How can a small protein grip a surface that is rich in acidic side chains, yet also carries arginines and exposed aromatic rings? It needs to complement the charges and cover the rings without burying polar groups that have no partner. That is the problem posed by this site on a GNAT-family acetyltransferase from Clostridiaceae.

Target sequence: MENIEFKKFSEFQRGIMFELLKDAYSFESRYEKTWITQWKEEDDFFYDNLHIADECGFVTTLNDIPIGFICWDPRSMPEYIEVCHNCIATEYKGNKFGKMQLQEAVKRLVNKNVKKLIVTTDERLVPAQKNYESVGFKFVQKRENGWNEEYAGKLMDYEMYCNKENSNS

Starting design, a 70-residue minibinder: MKVIKELRKLVKELRKEGYTIYVSVRMSGYVDLYVKDEDGKWYFYKFPFKEEEIKEVIERLKEDPNAFIK

In silico complex, binder last:
């Protein structure tokens, strides 16, 4: 039986975010070329500040194997929380694990007394677009992608307004 | 853009000197600067990913590593 768990970053070693991102974007090497330094710095930020990491994201495991992670930035509460990274390792794509990961994150975030959730993706990341839509994010706008447009297309902004009646559940 | 590499290098050097300071470039087209003061309070400065904005942040941090603490 497949056992899916959502574990704290503090249960893993430094580098887990970097390696999962590198793998998840390996289908197009120009993502790594553009973002690898930032992926390293985000991993370093979380592992330098594990109390923030454990409050602001989680690692998804399948039978204790890390298969993805999601994280968010709550610093604009109560107006919004921004979903920052949301990825599933290449081997585990296409099995609804990305949707399950996102559903768990949304469940946690709507309980935080926040007006809305926001996220930005790009035109190339169609599976991510579909996953955001499937859990209740609404498309807002496309806009120019100042450094990635040639391989990723325009940026796509999404938002989900939180229902106060549900936030107390 | 070479100026973002300069900012990242500066931030890493400041951390080696004992400052709690980080920079994050977002897919959304913004740069986030996180700084913590001596009392443990975090400050957040968000600015567009543009060369002139990054250069200004670099110059302010070189002049005073605590420039973004309020």
């Amino acid at each position: 039986m497949e056992n899916i768990e959502f574990k704290k970053f503090s249960e893993f070693q430094r580098g887990i975010m970097f390696e999962l991102l590198k793998d998840a974007y390996s289908f197009e090497s120009r993502y790594e070329k553009t973002w690898i330094t930032q992926w390293k710095e985000e991993d370093d930020f979380f592992y330098d500040n594990l109390h923030i990491a454990d409050e602001c994201g989680f690692v998804t495991t399948l039978n204790d194997i890390p298969i993805g992670f999601i994280c968010w930035d709550p610093r604009s509460m109560p107006e919004y929380i921004e979903v920052c990274h949301n990825c599933i390792a290449t081997e585990y794509k296409g099995n609804k694990f990305g949707k399950m990961q996102l559903q768990e994150a949304v469940k946690r975030l709507v309980n935080k007394n926040v007006k809305k959730l926001i996220v930005t993706t790009d035109e190339r990341l169609v599976p991510a677009q579909k996953n955001y839509e499937s859990v209740g994010f609404k498309f807002v706008q496309k806009r120019e992608n100042g450094w990635n447009e040639e391989y990723a297309g325009k940026l796509m902004d999404y938002e989900m307004y939180c229902n106060k009646e549900n936030s107390n559940s | 853009m070479k100026v973002i590499k300069e900012l990242r290098k500066l931030v890493k050097e400041l951390r080696k000197e004992g400052y709690t300071i980080y920079v994050s470039v977002r897919m959304s087209g913004y740069v986030d600067l996180y700084v913590k003061d001596e009392d443990g309070k975090w400050y957040f400065y968000k600015f567009p990913f543009k060369e002139e904005e990054i250069k200004e942040v670099i110059e302010r941090l070189k002049e005073d590593p605590n420039a973004f603490i309020k």

All structures here are computed, and every verdict on binding comes from a predicted score for the interface, with nothing measured. Each mutant is made from the current lead, initially the starting design, and compared with it. All mutations are in the binder.

## Positions 32 and 46

What does Asp32Ser + Lys46Tyr do to the second and third strands? Predicted binding is much weaker. Serine removes a negative charge near the target's Asp73, but tyrosine gives up the lysine's salt bridge with target Glu82, and neither new residue makes much contact. Binder Arg8 and Val25 also lose their hydrogen bonds to target Gln38. The lost bridge may matter, though the two mutations cannot be judged separately.

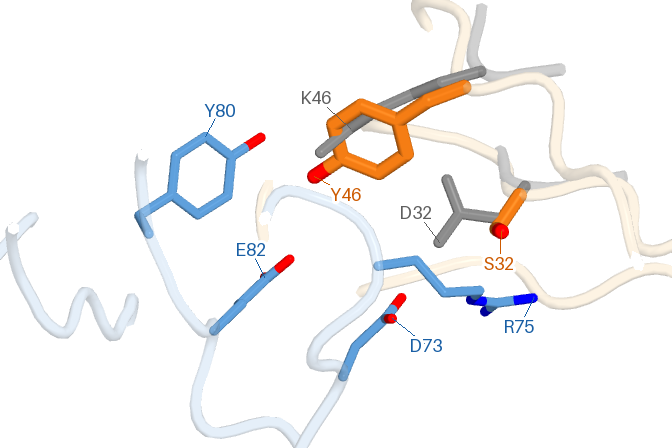
Asp32Ser + Lys46Tyr near target Asp73, Arg75 and Glu82, with old side chains gray, new ones orange and target residues blue. Only one of the repeated predictions is pictured each time, with dashes for its possible hydrogen bonds; some don't hold up in repeat predictions, and the text doesn't count them.

## Positions 27 and 29

How does Met27Leu + Gly29Arg fare? It is far inferior by the score. In the starting design, loop residue Met27 rests against the target's Trp35 and Thr121, while Gly29 only grazes target Trp147. The mutant cannot be placed on the target with confidence, so its contacts offer no explanation. Replacing glycine with a large side chain could strain the adjoining loop.

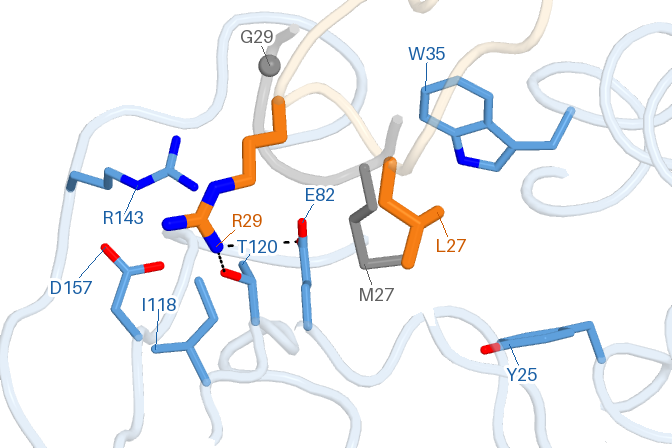
Met27Leu + Gly29Arg, with target Trp35, Glu82, Thr120 and Arg143.

## A charge at position 27

What happens with Met27Glu alone? Predicted affinity is much lower. Glutamate still lies against the target's Trp35 and reaches Trp147, but leaves Thr121, and binder Val25 loses its own contact with target Trp147. A carboxylate is probably costly to bury among tryptophans, where methionine's nonpolar chain is at home.

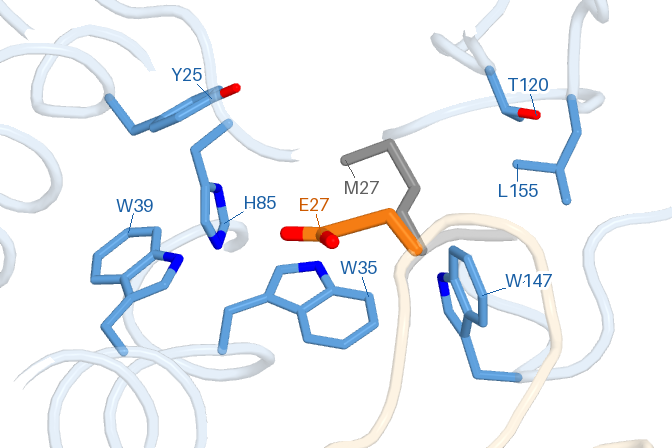
Met27Glu, with target Trp35, Thr120, Trp147 and Leu155.

## Positions 23 and 26

What comes of Val23Ile + Arg26Met in the first strand? The pair is predicted to be harmful. Position 23 makes little contact before or after. Arg26 forms a salt bridge with the target's Asp73, despite lying near the positive target Arg75, whereas methionine only brushes the surface. Losing that bridge is a plausible cause, though this mutant does not isolate it.

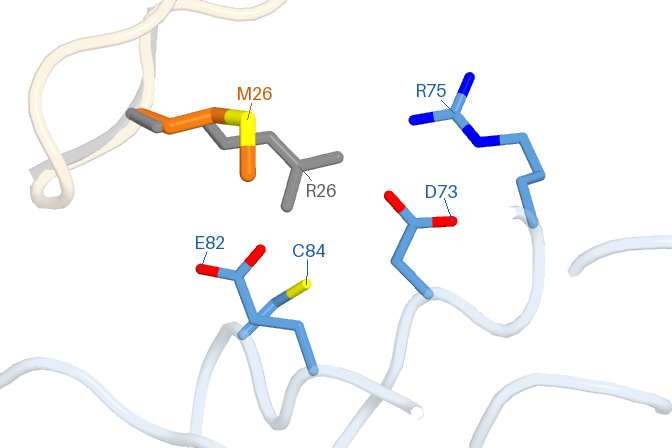
Arg26Met, with target Asp73, Arg75, Glu82 and Cys84.

## Positions 22 and 49

How does the binder respond to Tyr22Asp + Phe49His? Predicted binding is weaker. Tyr22, in the first strand, lies against the target's Phe45 and Asp48 and hydrogen-bonds to the latter. Aspartate instead pairs with target Arg75, and the binder shifts. Histidine keeps the loop's contact with target Trp147 and adds a hydrogen bond, but binder Ser24 loses its bonds to target Gln38 and Glu42. The new pairings apparently do not repay what is lost.

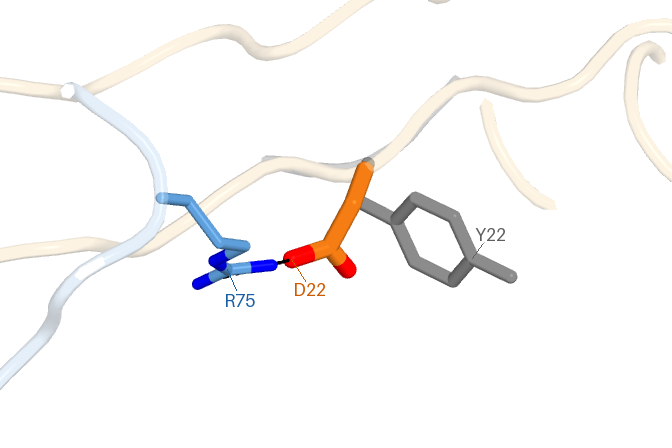
Tyr22Asp and target Arg75, with the old binder laid onto the new pose.

## Another pair at 22 and 49

And what of Tyr22Phe + Phe49Asn? Predicted affinity is far lower. Phenylalanine lacks the hydroxyl that bonds to the target's Asp48, and asparagine lacks the ring that meets target Trp147. No reliable binding geometry emerges, and either loss could be responsible.

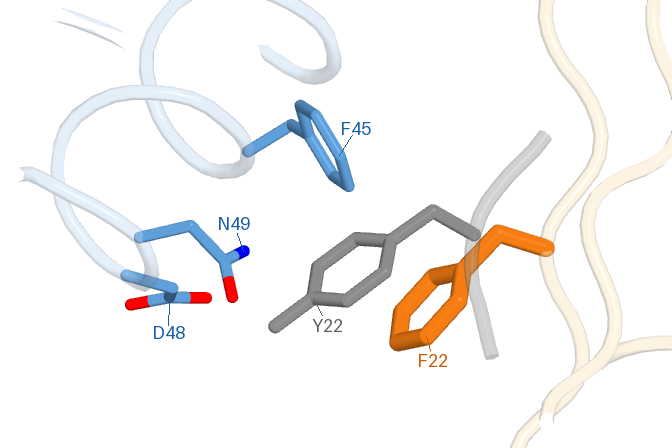
Tyr22Phe, with target Phe45, Asp48 and Asn49.

## A branched chain at position 27

What is the effect of Met27Ile? It is predicted to be harmless, with no clear gain, so methionine stays. Isoleucine keeps the contact with the target's Trp35, trades Thr121 for Thr120 and Leu155, and makes a backbone hydrogen bond to Trp147. Binder Ser28 loses its packing on target Thr120. Set beside the glutamate result, this suggests that nonpolar character matters more here than methionine's exact shape.

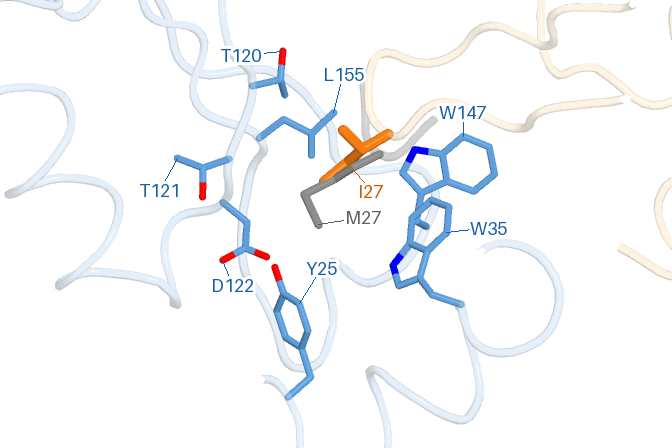
Met27Ile, with target Trp35, Thr120, Thr121, Trp147 and Leu155.

## A ring at position 26

How does Arg26Phe compare? By the score, it is inferior. The salt bridge with the target's Asp73 disappears, and the ring makes only glancing contact with target Trp35, Glu42, Cys84 and Trp147. This single mutation suggests that arginine's pairing with an acid is worth more than relief from the nearby target Arg75.

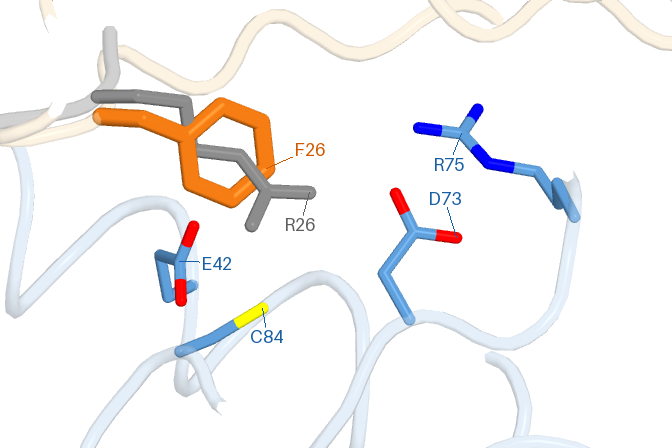
Arg26Phe, with target Glu42, Asp73, Arg75 and Cys84.

## Positions 22 and 26

What follows from Tyr22Ser + Arg26Lys? The combination is predicted to be very harmful. Serine makes no lasting contact where tyrosine covered the target's Phe45 and Asp48. Lysine keeps the positive charge but does not reproduce the bridge to target Asp73, perhaps because it lacks arginine's reach and broad tip. Hydrogen bonds from binder Arg8 and Val25 to target Gln38 also go. The blame cannot be divided between the mutations.

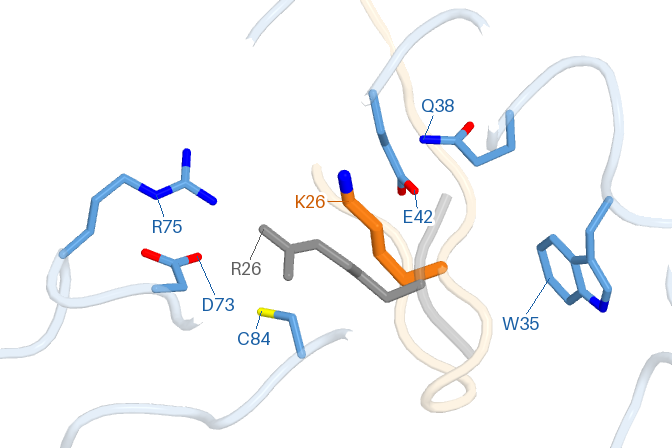
Arg26Lys, with target Trp35, Glu42, Asp73 and Arg75.

## Histidine at position 22

Where does Tyr22His leave the design? Its predicted binding is much weaker, and its placement on the target is uncertain. Histidine is aromatic and can hydrogen-bond, but it is shorter and more polar than tyrosine. It may be unable to cover the target's Phe45 and reach Asp48 at once. Here the drop belongs to position 22 alone.

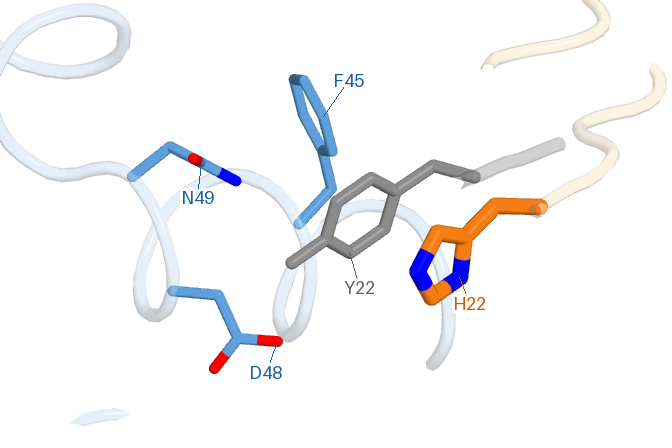
Tyr22His, with target Phe45, Asp48 and Asn49.

## Positions 8 and 28

What does Arg8Tyr + Ser28Arg bring? Predicted affinity is higher, and this mutant becomes the current lead. In the helix, tyrosine gives up the salt bridge with the target's Glu41 but lies along Thr37, Gln38 and Glu41, still hydrogen-bonding to Gln38.

In the loop, arginine keeps serine's contact with target Thr120 and its backbone bond to Arg143. It also reaches target Ile118, hydrogen-bonds to Tyr80 and forms a salt bridge with Glu82. Binder Tyr30 gains a hydrogen bond to that same glutamate. A long, positive side chain seems to suit this partly greasy, partly acidic patch, although the credit is shared by both mutations.

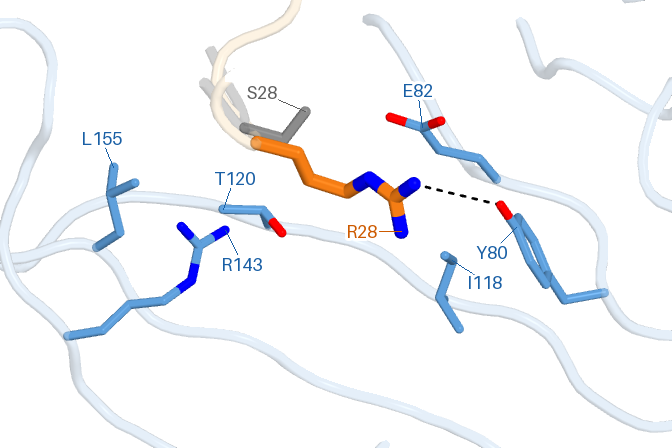
Ser28Arg, with target Tyr80, Glu82, Ile118, Thr120 and Arg143.

## Positions 42 and 44

How does Trp42Leu + Phe44Ser play out in the third strand? It is superior by the score and takes over as the current lead. Leucine keeps tryptophan's contact with the target's Phe45 while letting go of Asn49 and Ile52. Serine hydrogen-bonds to target Arg75, against which phenylalanine only rested. Elsewhere, binder Lys36 bonds to target Asn49, Tyr22 gains contact with target Asp44, and Arg26 switches from target Asp73 and Glu82 to Glu42. The smaller pair may let the sheet settle more comfortably.

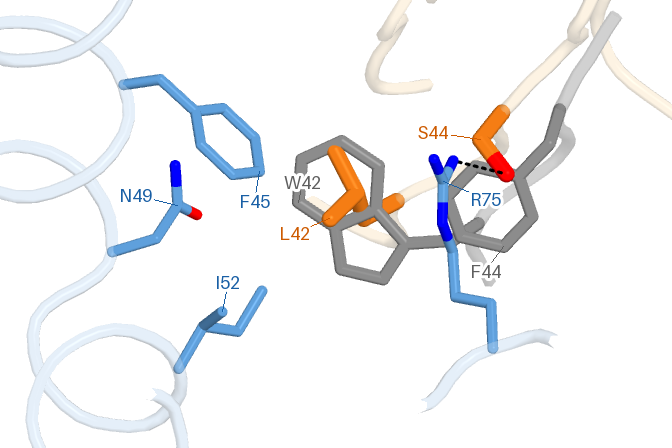
Trp42Leu + Phe44Ser, with target Phe45, Asn49, Ile52 and Arg75.

## Position 15

What does Arg15Ala do in the helix? It lowers predicted affinity. In the current lead, Arg15 forms a salt bridge with the target's Glu41, which alanine cannot reach, and binder Tyr22 also slips off target Asp44. With tyrosine now at position 8, Arg15 probably supplies the helix's charge partner for that glutamate.

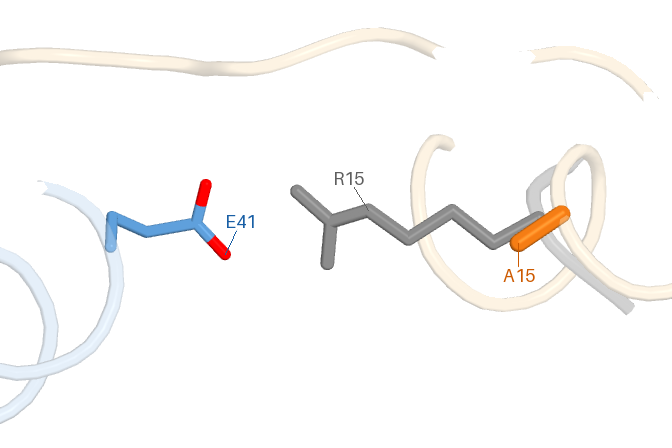
Arg15Ala, with target Glu41.

## Position 32 on its own

What is the verdict on Asp32Val? It is predicted to be helpful and joins the current lead. Asp32 has a salt bridge with the target's Arg75 but sits close to the negative target Asp73. Valine packs against Arg75 without any charge, and binder Arg26 returns from target Glu42 to Asp73. Relieving the repulsion seems to outweigh the lost bridge, and valine also suits a strand. The earlier serine mutant removed this charge too, but it made little contact and came with the loss of Lys46.

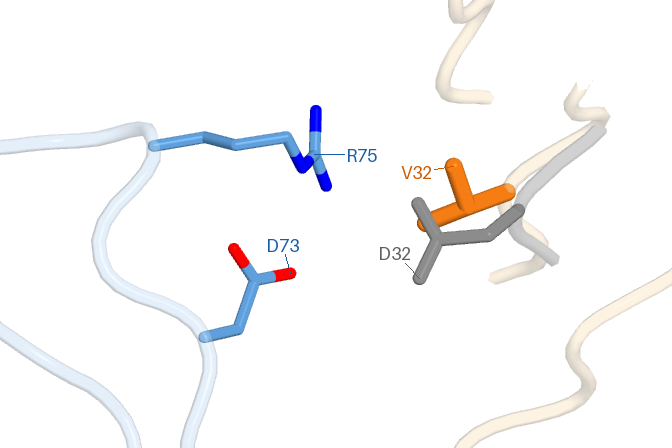
Asp32Val, with target Asp73 and Arg75.

## Positions 8 and 26

How does Tyr8Ile + Arg26Ala turn out? Predicted binding weakens sharply, and no dependable pose is found. The mutant removes the ring lying on the target's Thr37 and Glu41, along with the arginine that pairs with target Asp73 and touches Cys84. This agrees with the other replacements of Arg26, though isoleucine may contribute.

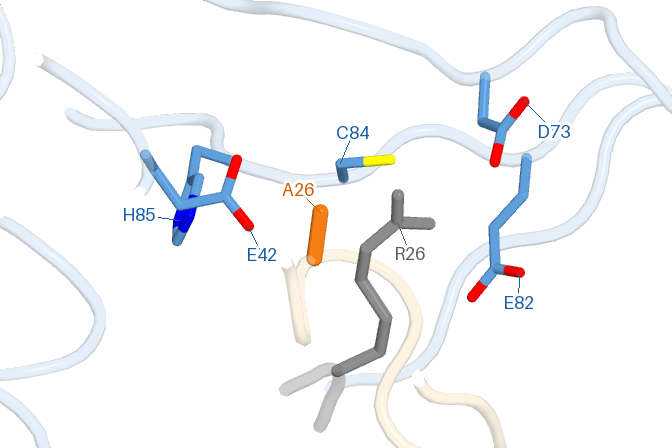
Arg26Ala, with target Glu42, Asp73, Glu82 and Cys84.

## Position 30

What results from Tyr30Gly in the second strand? The mutation is predicted to be strongly harmful. Tyrosine leans on the target's Glu82 and hydrogen-bonds to it, while glycine makes no stable contact. Binder Arg28 also loses its hold on target Thr120, and Val25 leaves target Trp35. A second glycine beside Gly29 may loosen the strand and its loop.

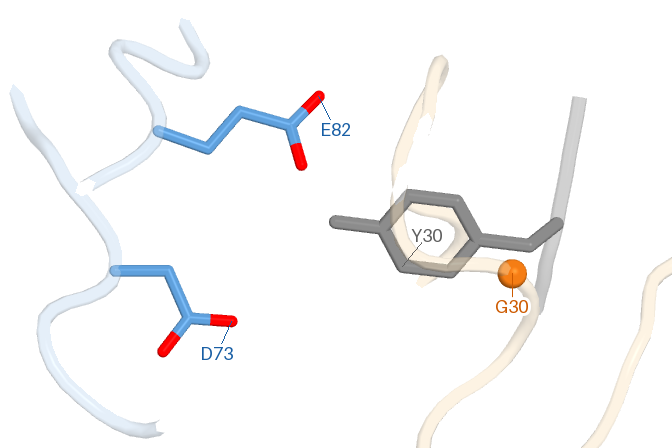
Tyr30Gly, with target Asp73 and Glu82.

## Positions 30 and 34

What about Tyr30Leu + Tyr34Leu? Predicted affinity is about the same, so the current lead stands. Leu30 loses the contact with the target's Glu82, while Leu34 keeps tyrosine's contact with target Phe45 and adds Arg75. The hydrogen bond from position 30 therefore looks dispensable, unless Leu34 compensates. Glycine's penalty may have more to do with lost bulk and backbone stiffness.

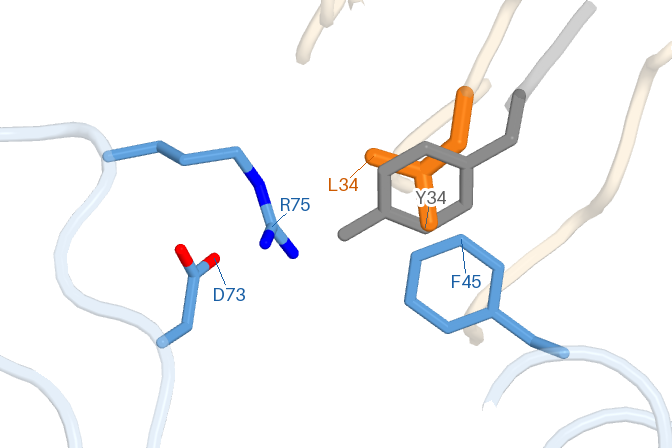
Tyr34Leu, with target Phe45, Asp73 and Arg75.

## What does this target want from a binder?

The best design overall carries Arg8Tyr + Ser28Arg + Asp32Val + Trp42Leu + Phe44Ser. It is far superior to the start by the score, and its interface is modelled with confidence.

Final sequence: MKVIKELYKLVKELRKEGYTIYVSVRMRGYVVLYVKDEDGKLYSYKFPFKEEEIKEVIERLKEDPNAFIK

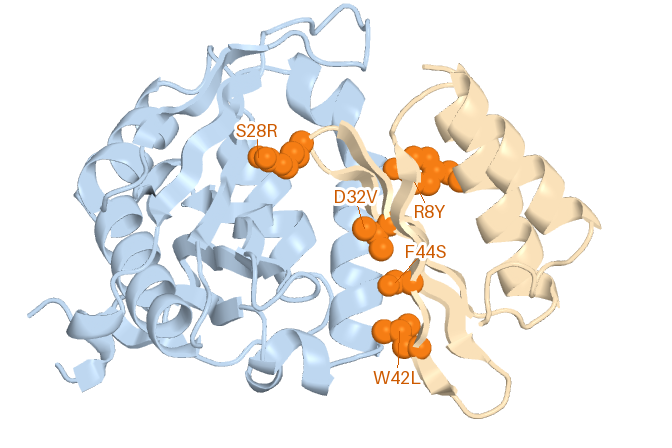
The final complex, with the target pale blue, the binder pale orange and side chains that differ from the start as orange spheres.

The predictions favor a first strand that holds Tyr22 against the target's Phe45 and Asp48, bonds through its backbone to target Gln38 and Glu41, and offers Arg26 to target Asp73. Binder position 27 needs a nonpolar side chain, methionine or isoleucine, beside target Trp35. Arg15 serves as the partner for target Glu41.

Tyr8 and Arg28 are favored as a pair. In the final model, Tyr8 covers target Thr37 and Glu41, while Arg28 lies on target Ile118 and Thr120 and now bridges to Asp157. Across the sheet, the predictions prefer modest, uncharged side chains: Val32 and Ser44 at target Arg75, and Leu42 on target Phe45, the last two tested only together. Lys46 and Phe49 are retained, though neither was changed alone.

The predictions argue against an acid at binder position 27 or 32, glycine at 30, and replacing Tyr22, Arg26 or Arg15. A salt bridge appears most useful when it does not also bring a carboxylate up against one of the target's own.